A nanobody against the ACT domain of homoserine dehydrogenase

The target was the ACT domain of homoserine dehydrogenase from Methylobacillus glycogenes: YLRLRAVDKPGVLADVTRILGDRQISIDAMIQKEPQEGEDQADIIILTHVTVEKNMDDAIAAIEALPAISGKVTRLRM

The starting binder was this nanobody: QVQLQESGGGLVQAGGSLRLSCAASGSISDDDIAGWYRQAPGKQREFVAISWDGLEDYAGSVKGRFTISRDNAKNTVYLQMNSLEPEDTAVYYCNVIIDDRSYWGQGTQVTVSA

Predicted complex (target, then binder):
């Protein structure tokens, strides 16, 4: 489980899924909430398949480096 | 602390339907994440359905047959399972994420006979 906040712009989800895919992390589910009125950022949750911890750590670091991602990615091991 | 209790599992013939319920001991709001997972014998637990803020997603193998829903007034999450197949046989687990904390039920057995 990953939770992140991103600027609500085209291509942001494509960048996130590419980073996960490059590290062989499969996505089970992904939901993006619409931003509330007056906000330009959206909450996104991603359920990932079972993966190697190092690959997930590398993916999180790359996602956090994206310009559109605000703050840190929350990870919850389920 | 939140406790989850699944019910509604059982034995059903292929093509049949079941509705699973998950009662929570505490309040669940639309901002909380609710989901269903399943584990068949000898396999890893797999994602089935998720609900968050009125939005839903499903595993490809159940899409169009299963529907997640919730009744926040009753603190209950549901899984409607239609057109059941023997491959749906598993223990089904309810999951809720509240304030980035994950809570699990103990599971309910669903068995689909040919």
């Amino acid at each position: 489980y990953l939770r992140l906040r991103a600027v609500d712009k085209p291509g942001v989800l494509a960048d996130v899924t590419r980073i996960l895919g490059d590290r062989q992390i499969s996505i089970d589910a992904m939901i993006q909430k619409e931003p509330q009125e007056g906000e330009d950022q959206a909450d996104i949750i991603i359920l990932t398949h079972v993966t190697v911890e190092k690959n997930m750590d590398d993916a999180i670091a790359a996602i956090e480096a994206l310009p559109a991602i605000s703050g840190k990615v929350t990870r919850l091991r389920m | 602390q939140v406790q989850l209790q699944e019910s509604g599992g059982g034995l059903v013939q292929a093509g049949g339907s079941l509705r699973l319920s998950c009662a929570a001991s505490g309040s669940i709001s639309d901002d909380d994440i609710a989901g269903w997972y399943r584990q068949a014998p000898g396999k890893q637990r797999e994602f089935v359905a998720i609900s968050w803020d009125g939005l839903e997603d499903y595993a490809g193998s159940v899409k169009g047959r299963f529907t997640i829903s919730r009744d926040n007034a009753k603190n209950t999450v549901y899984l409607q399972m239609n057109s059941l197949e023997p491959e749906d046989t598993a223990v089904y687990y309810c999951n809720v994420i509240i304030d980035d904390r994950s809570y699990w039920g103990q599971g309910t057995q669903v068995t689909v006979s040919a």

The site lay across the target's strands and adjoining loops. With each chain numbered sequentially, binder Phe47 and Ile50 covered a hydrophobic patch around target Ala29, Ile31 and Leu47. The binder's CDR1 and CDR2 loops met target Lys33, while CDR3 and the framework gathered around target Met78. Every structure and outcome here was computed, with no measured affinity behind it. Each step began from the best design so far, called the parent.

The first swap, p.Asp53Asn, changed a CDR2 residue that formed a salt bridge with target Lys33. Predicted binding stayed about the same. Asn53 still lay against the lysine, but its salt bridge and that of binder Asp31 were gone, suggesting that these charge pairs added little.

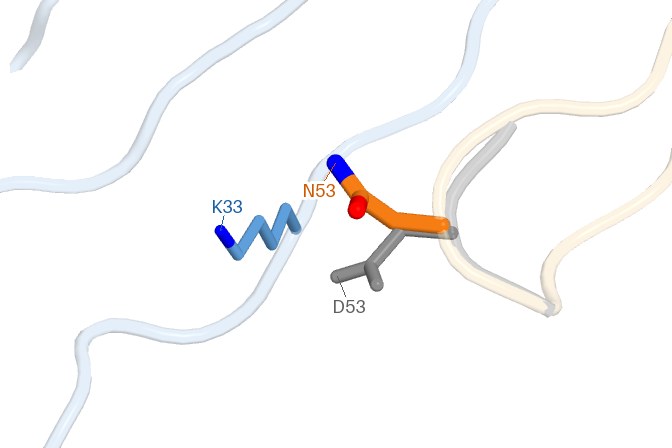
The swap p.Asp53Asn, with the old side chain in gray, the new one in orange and target Lys33 in blue. Throughout, dashed lines are the polar contacts of just the one model drawn; some don't hold up in repeat predictions, and the text doesn't count them.

Next, p.Asp57Lys reversed a CDR2 charge where the aspartate touched target Ala29 and Ile31 and hydrogen-bonded to the Met30 backbone. The variant was predicted to bind about as tightly as the parent. Lys57 kept only the Ile31 contact, so the hydrogen bond seemed dispensable here.

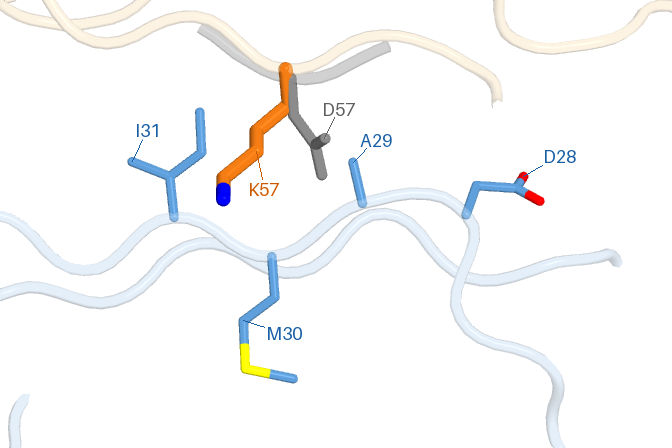
The swap p.Asp57Lys beside target Asp28, Ala29, Met30 and Ile31.

In CDR3, p.Asp100Val replaced a residue that only grazed target Tyr1, Arg3, Thr74 and Leu76. This was predicted to diminish binding greatly. The nanobody could no longer be placed reliably on the target. Attraction to Arg3 or the loop's shape may have depended on the aspartate.

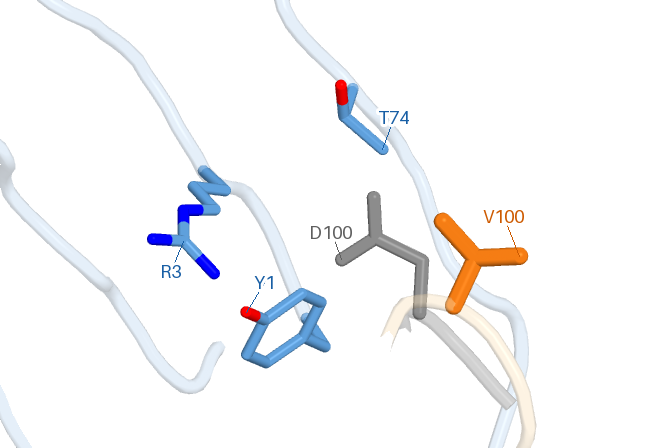
The p.Asp100Val variant laid onto the parent's pose, near target Tyr1, Arg3 and Thr74.

The swap p.Asp100Gly removed that same lightly touching side chain altogether. The design was predicted to bind far more weakly, and its placement was again uncertain. Since branched valine and tiny glycine both failed, losing the aspartate was a likelier cause than crowding.

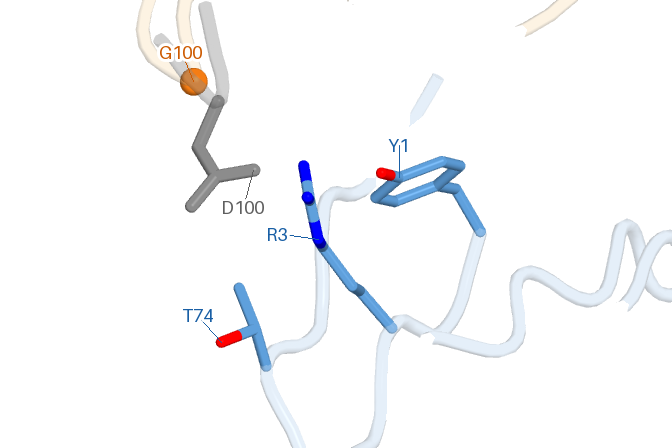
The p.Asp100Gly variant laid onto the parent's pose, near target Tyr1, Arg3 and Thr74.

With p.Asp57Ser, a small polar residue replaced the aspartate lying along target Ala29, Met30 and Ile31. Predicted binding hardly moved. Ser57 touched only Ile31, and binder Tyr37 gained contact with target Leu47. The position appeared tolerant in this parent.

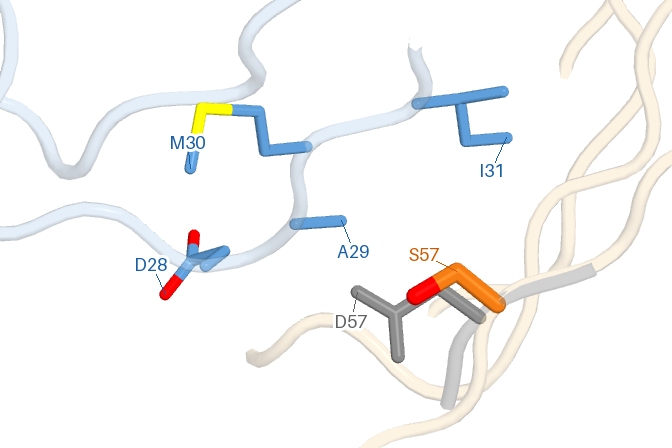
The swap p.Asp57Ser beside target Asp28, Ala29, Met30 and Ile31.

Then p.Asp53Gly deleted a side chain paired with target Lys33. Binding was predicted to be essentially unchanged. Gly53 scarcely reached the lysine, which reinforced the inference that this salt bridge was optional. Exposed charge pairs often gain little over interacting with water.

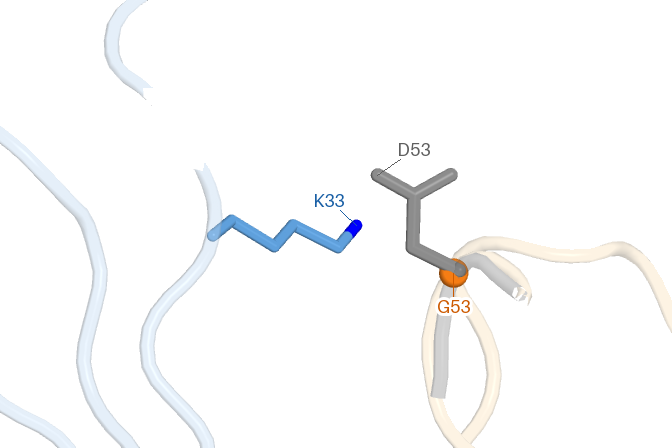
The swap p.Asp53Gly beside target Lys33.

The swap p.Trp52Ala cut back a large CDR2 ring that rested on target Ile31, Lys33, Asp43 and Ile45. It was predicted to boost binding, and the variant became the parent. Ala52 only brushed Ile31 and Lys33, while binder Asp31 traded its salt bridge for a backbone hydrogen bond to Lys33. Despite its contacts, the bulky tryptophan may have kept the neighbouring loops from settling.

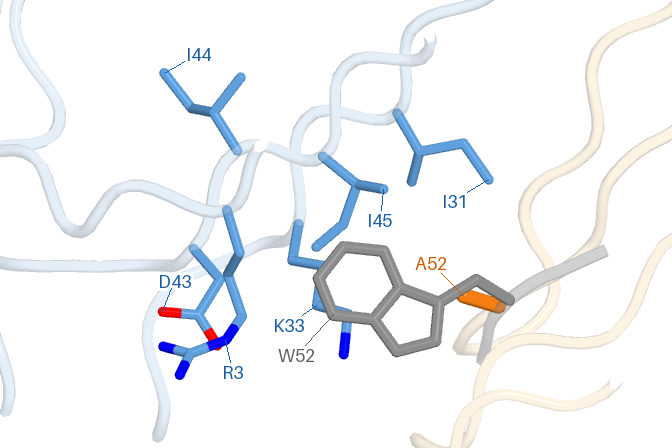
The swap p.Trp52Ala among target Arg3, Ile31, Lys33, Asp43, Ile44 and Ile45.

In CDR1, p.Asp31Glu lengthened the residue making that backbone hydrogen bond to target Lys33. Predicted binding held level. The bond persisted, as seemed reasonable for an interaction that need not depend on side-chain length.

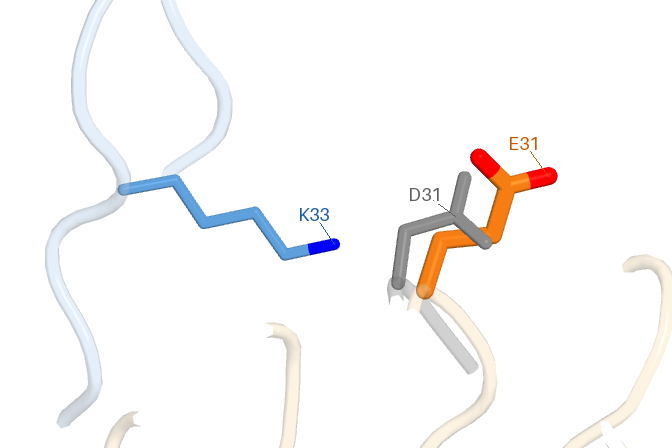
The swap p.Asp31Glu beside target Lys33.

The next step, p.Asp57Ala, replaced an aspartate that now touched target Ala29 and still bonded to the Met30 backbone. The variant was predicted to bind more weakly. Ala57 made only faint contact with that strand. With Trp52 gone, a compact polar residue may have mattered more here.

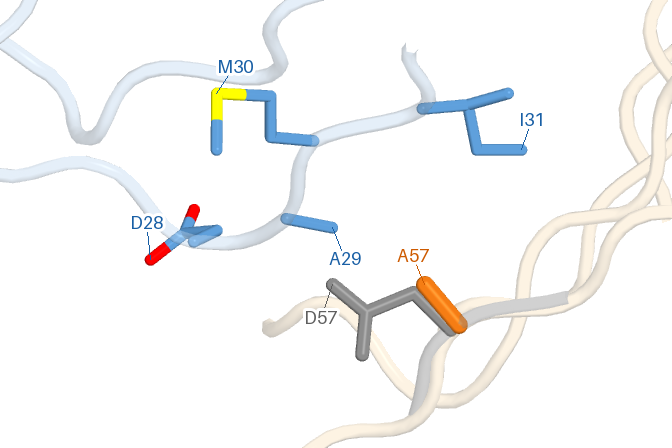
The swap p.Asp57Ala beside target Asp28, Ala29, Met30 and Ile31.

With p.Asp57Tyr, an aromatic ring took the same place beside target Ala29 and Met30. This too was predicted to diminish binding. Tyr57 kept both interactions, so the hydrogen bond alone was not enough. Although contacts appeared elsewhere, binder Phe47 lost target Ala29 and Leu47, and binder Ile50 lost target Ile31, suggesting that the ring disturbed the central packing.

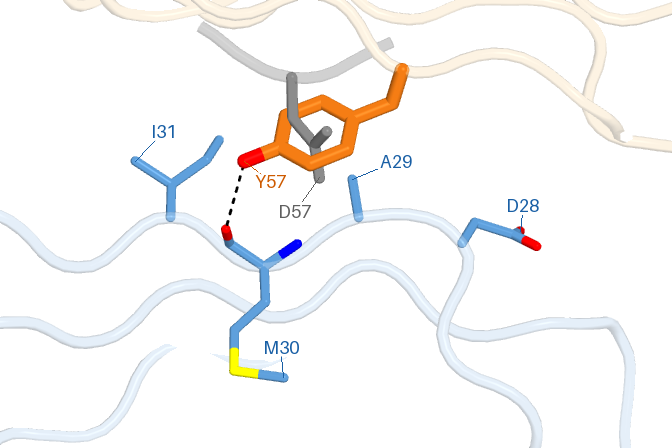
The swap p.Asp57Tyr beside target Asp28, Ala29, Met30 and Ile31.

In CDR3, p.Arg101Lys changed a residue that just skimmed target Leu76. No appreciable change in binding was predicted. Lysine kept the charge and the marginal contact, which probably left the target facing much the same surface.

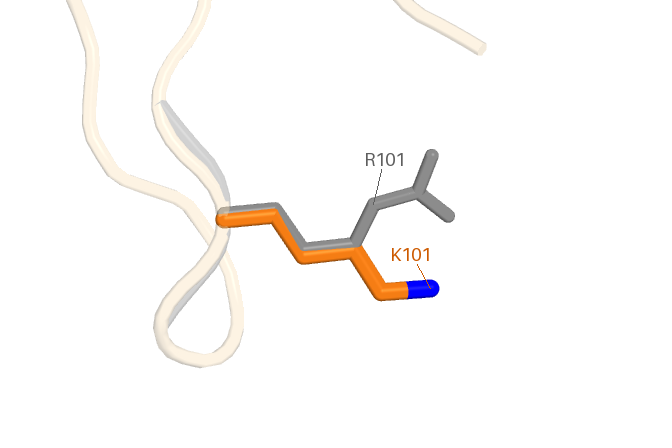
The swap p.Arg101Lys, with no target residue close enough to be drawn.

The following step combined p.Asp31Glu, p.Ile33Leu, p.Asp57Ser and p.Asn95Phe. In the parent, Asp31 bonded to target Lys33, Ile33 sat on target Tyr1 and Ile45, Asp57 met target Ala29 and Met30, and Asn95 hardly reached target Met78. The combination was predicted to bind more tightly, and all four swaps were carried forward.

Glu31 and Leu33 preserved the earlier contacts, Ser57 largely let go, and Phe95 pressed against target Met78. Binder Tyr37 left Met78 to touch target Leu47 and hydrogen-bond to target Asp28, while binder Ile50 gained target Ala29. Aromatic rings pair well with methionine, making Phe95 a plausible contributor, but no variant isolated its effect.

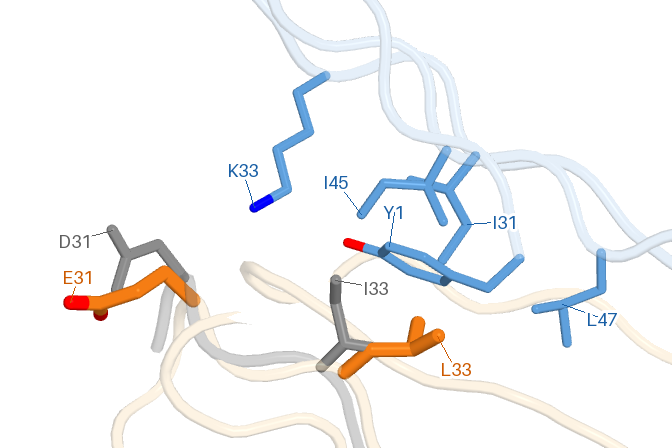
The swaps p.Ile33Leu and p.Asp31Glu near target Tyr1, Ile31, Lys33, Ile45 and Leu47.

Then p.Leu55Glu put a charge where a CDR2 leucine leaned on target Ile31 and Lys33. The swap was predicted to diminish binding. Glu55 retained Ile31 but lost Lys33, forming no salt bridge. The lysine's long hydrocarbon stem apparently suited a nonpolar partner at this spot.

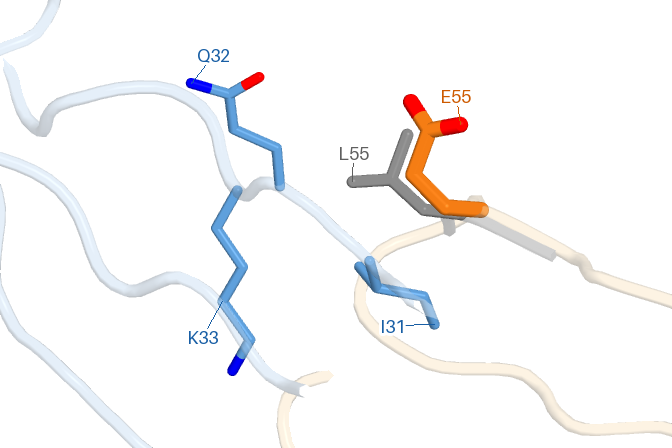
The swap p.Leu55Glu beside target Ile31, Gln32 and Lys33.

The swap p.Leu33Tyr enlarged the CDR1 residue covering target Tyr1 and Ile45. The resulting nanobody was predicted to bind more weakly. Tyr33 kept Ile45 but exchanged Tyr1 for target Ile31 and Lys33. Binder Asp100 gained a hydrogen bond to Tyr1, yet binder Ile50 and Ile97 lost target Ala29 and Leu76, respectively. The ring was probably too large for a space that fitted leucine or isoleucine.

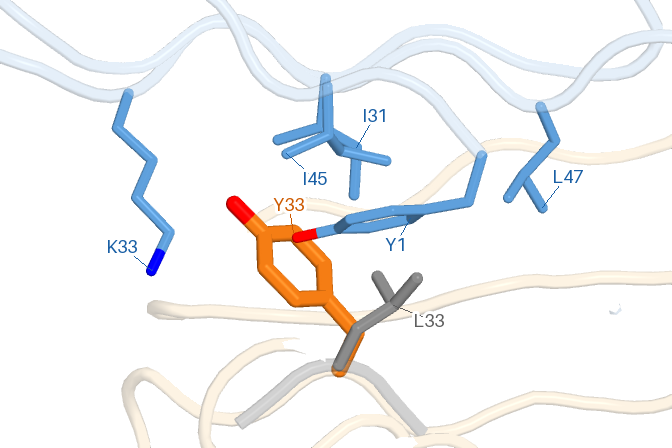
The swap p.Leu33Tyr among target Tyr1, Ile31, Lys33, Ile45 and Leu47.

In CDR3, p.Ser102Ile replaced a serine at the fringe of target Leu76, Arg77 and Met78. It was predicted to boost binding and was carried forward. Ile102 nestled against Leu76 and Met78. Covering these hydrophobic side chains likely outweighed the loss of binder Tyr37's bond to target Asp28 and binder Ile97's contact with Met78.

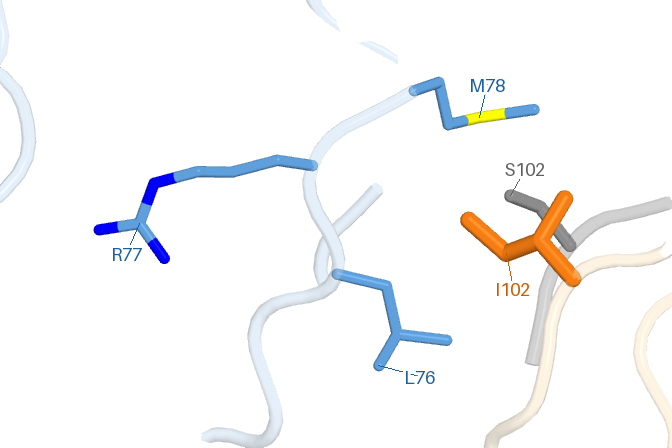
The swap p.Ser102Ile beside target Leu76, Arg77 and Met78.

With p.Ile102Gln, a polar side chain replaced the isoleucine on target Leu76 and Met78. The variant was predicted to bind about equally well, so the parent stayed. Gln102 touched Met78 and hydrogen-bonded to the target's Arg77 backbone. Binder Ile97 regained Met78 and Asp100 reached target Thr74, while Leu55 lost target Lys33. Reach therefore seemed to matter more at position 102 than hydrophobicity alone.

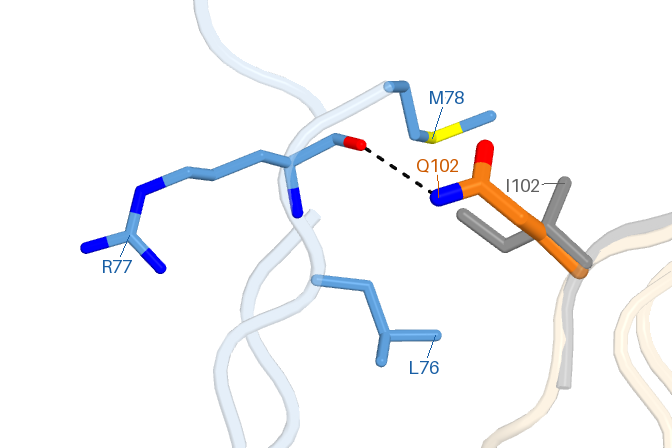
The swap p.Ile102Gln beside target Leu76, Arg77 and Met78.

The best design overall carried p.Asp31Glu, p.Ile33Leu, p.Trp52Ala, p.Asp57Ser, p.Asn95Phe and p.Ser102Ile: QVQLQESGGGLVQAGGSLRLSCAASGSISDEDLAGWYRQAPGKQREFVAISADGLESYAGSVKGRFTISRDNAKNTVYLQMNSLEPEDTAVYYCFVIIDDRIYWGQGTQVTVSA

It was predicted to bind far more tightly than the starting nanobody, with moderate confidence in the modelled interface. There, binder Asp100 formed a salt bridge with target Arg3 and rested on target Leu76, a possible explanation for its earlier sensitivity.

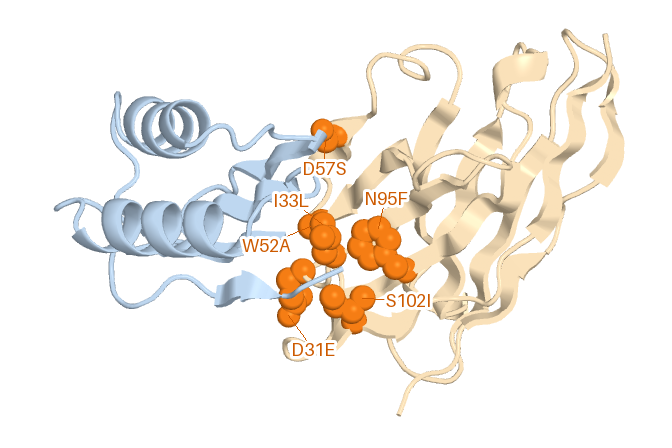
The whole final complex, with the target in pale blue, the binder in pale orange and the side chains that differed from the start as orange spheres.

Taken together, the predictions favored a broad hydrophobic binder face. Tyr37, Phe47 and Ile50 covered the patch around target Leu47, Ile97 spanned target Tyr1 and Leu76, and Phe95 and Trp104 flanked target Met78, whose backbone bonded to binder Arg45. Around that face they favored aspartate at binder position 100, medium aliphatic side chains at 33 and 55, a small residue at 52, and enough length at 102 to reach Met78. Position 53 needed no charge, and 31 and 101 accepted conservative swaps. The choices to avoid, by these predictions, were tryptophan at 52, tyrosine at 33, glutamate at 55, alanine or tyrosine at 57 once 52 was small, and above all the loss of Asp100.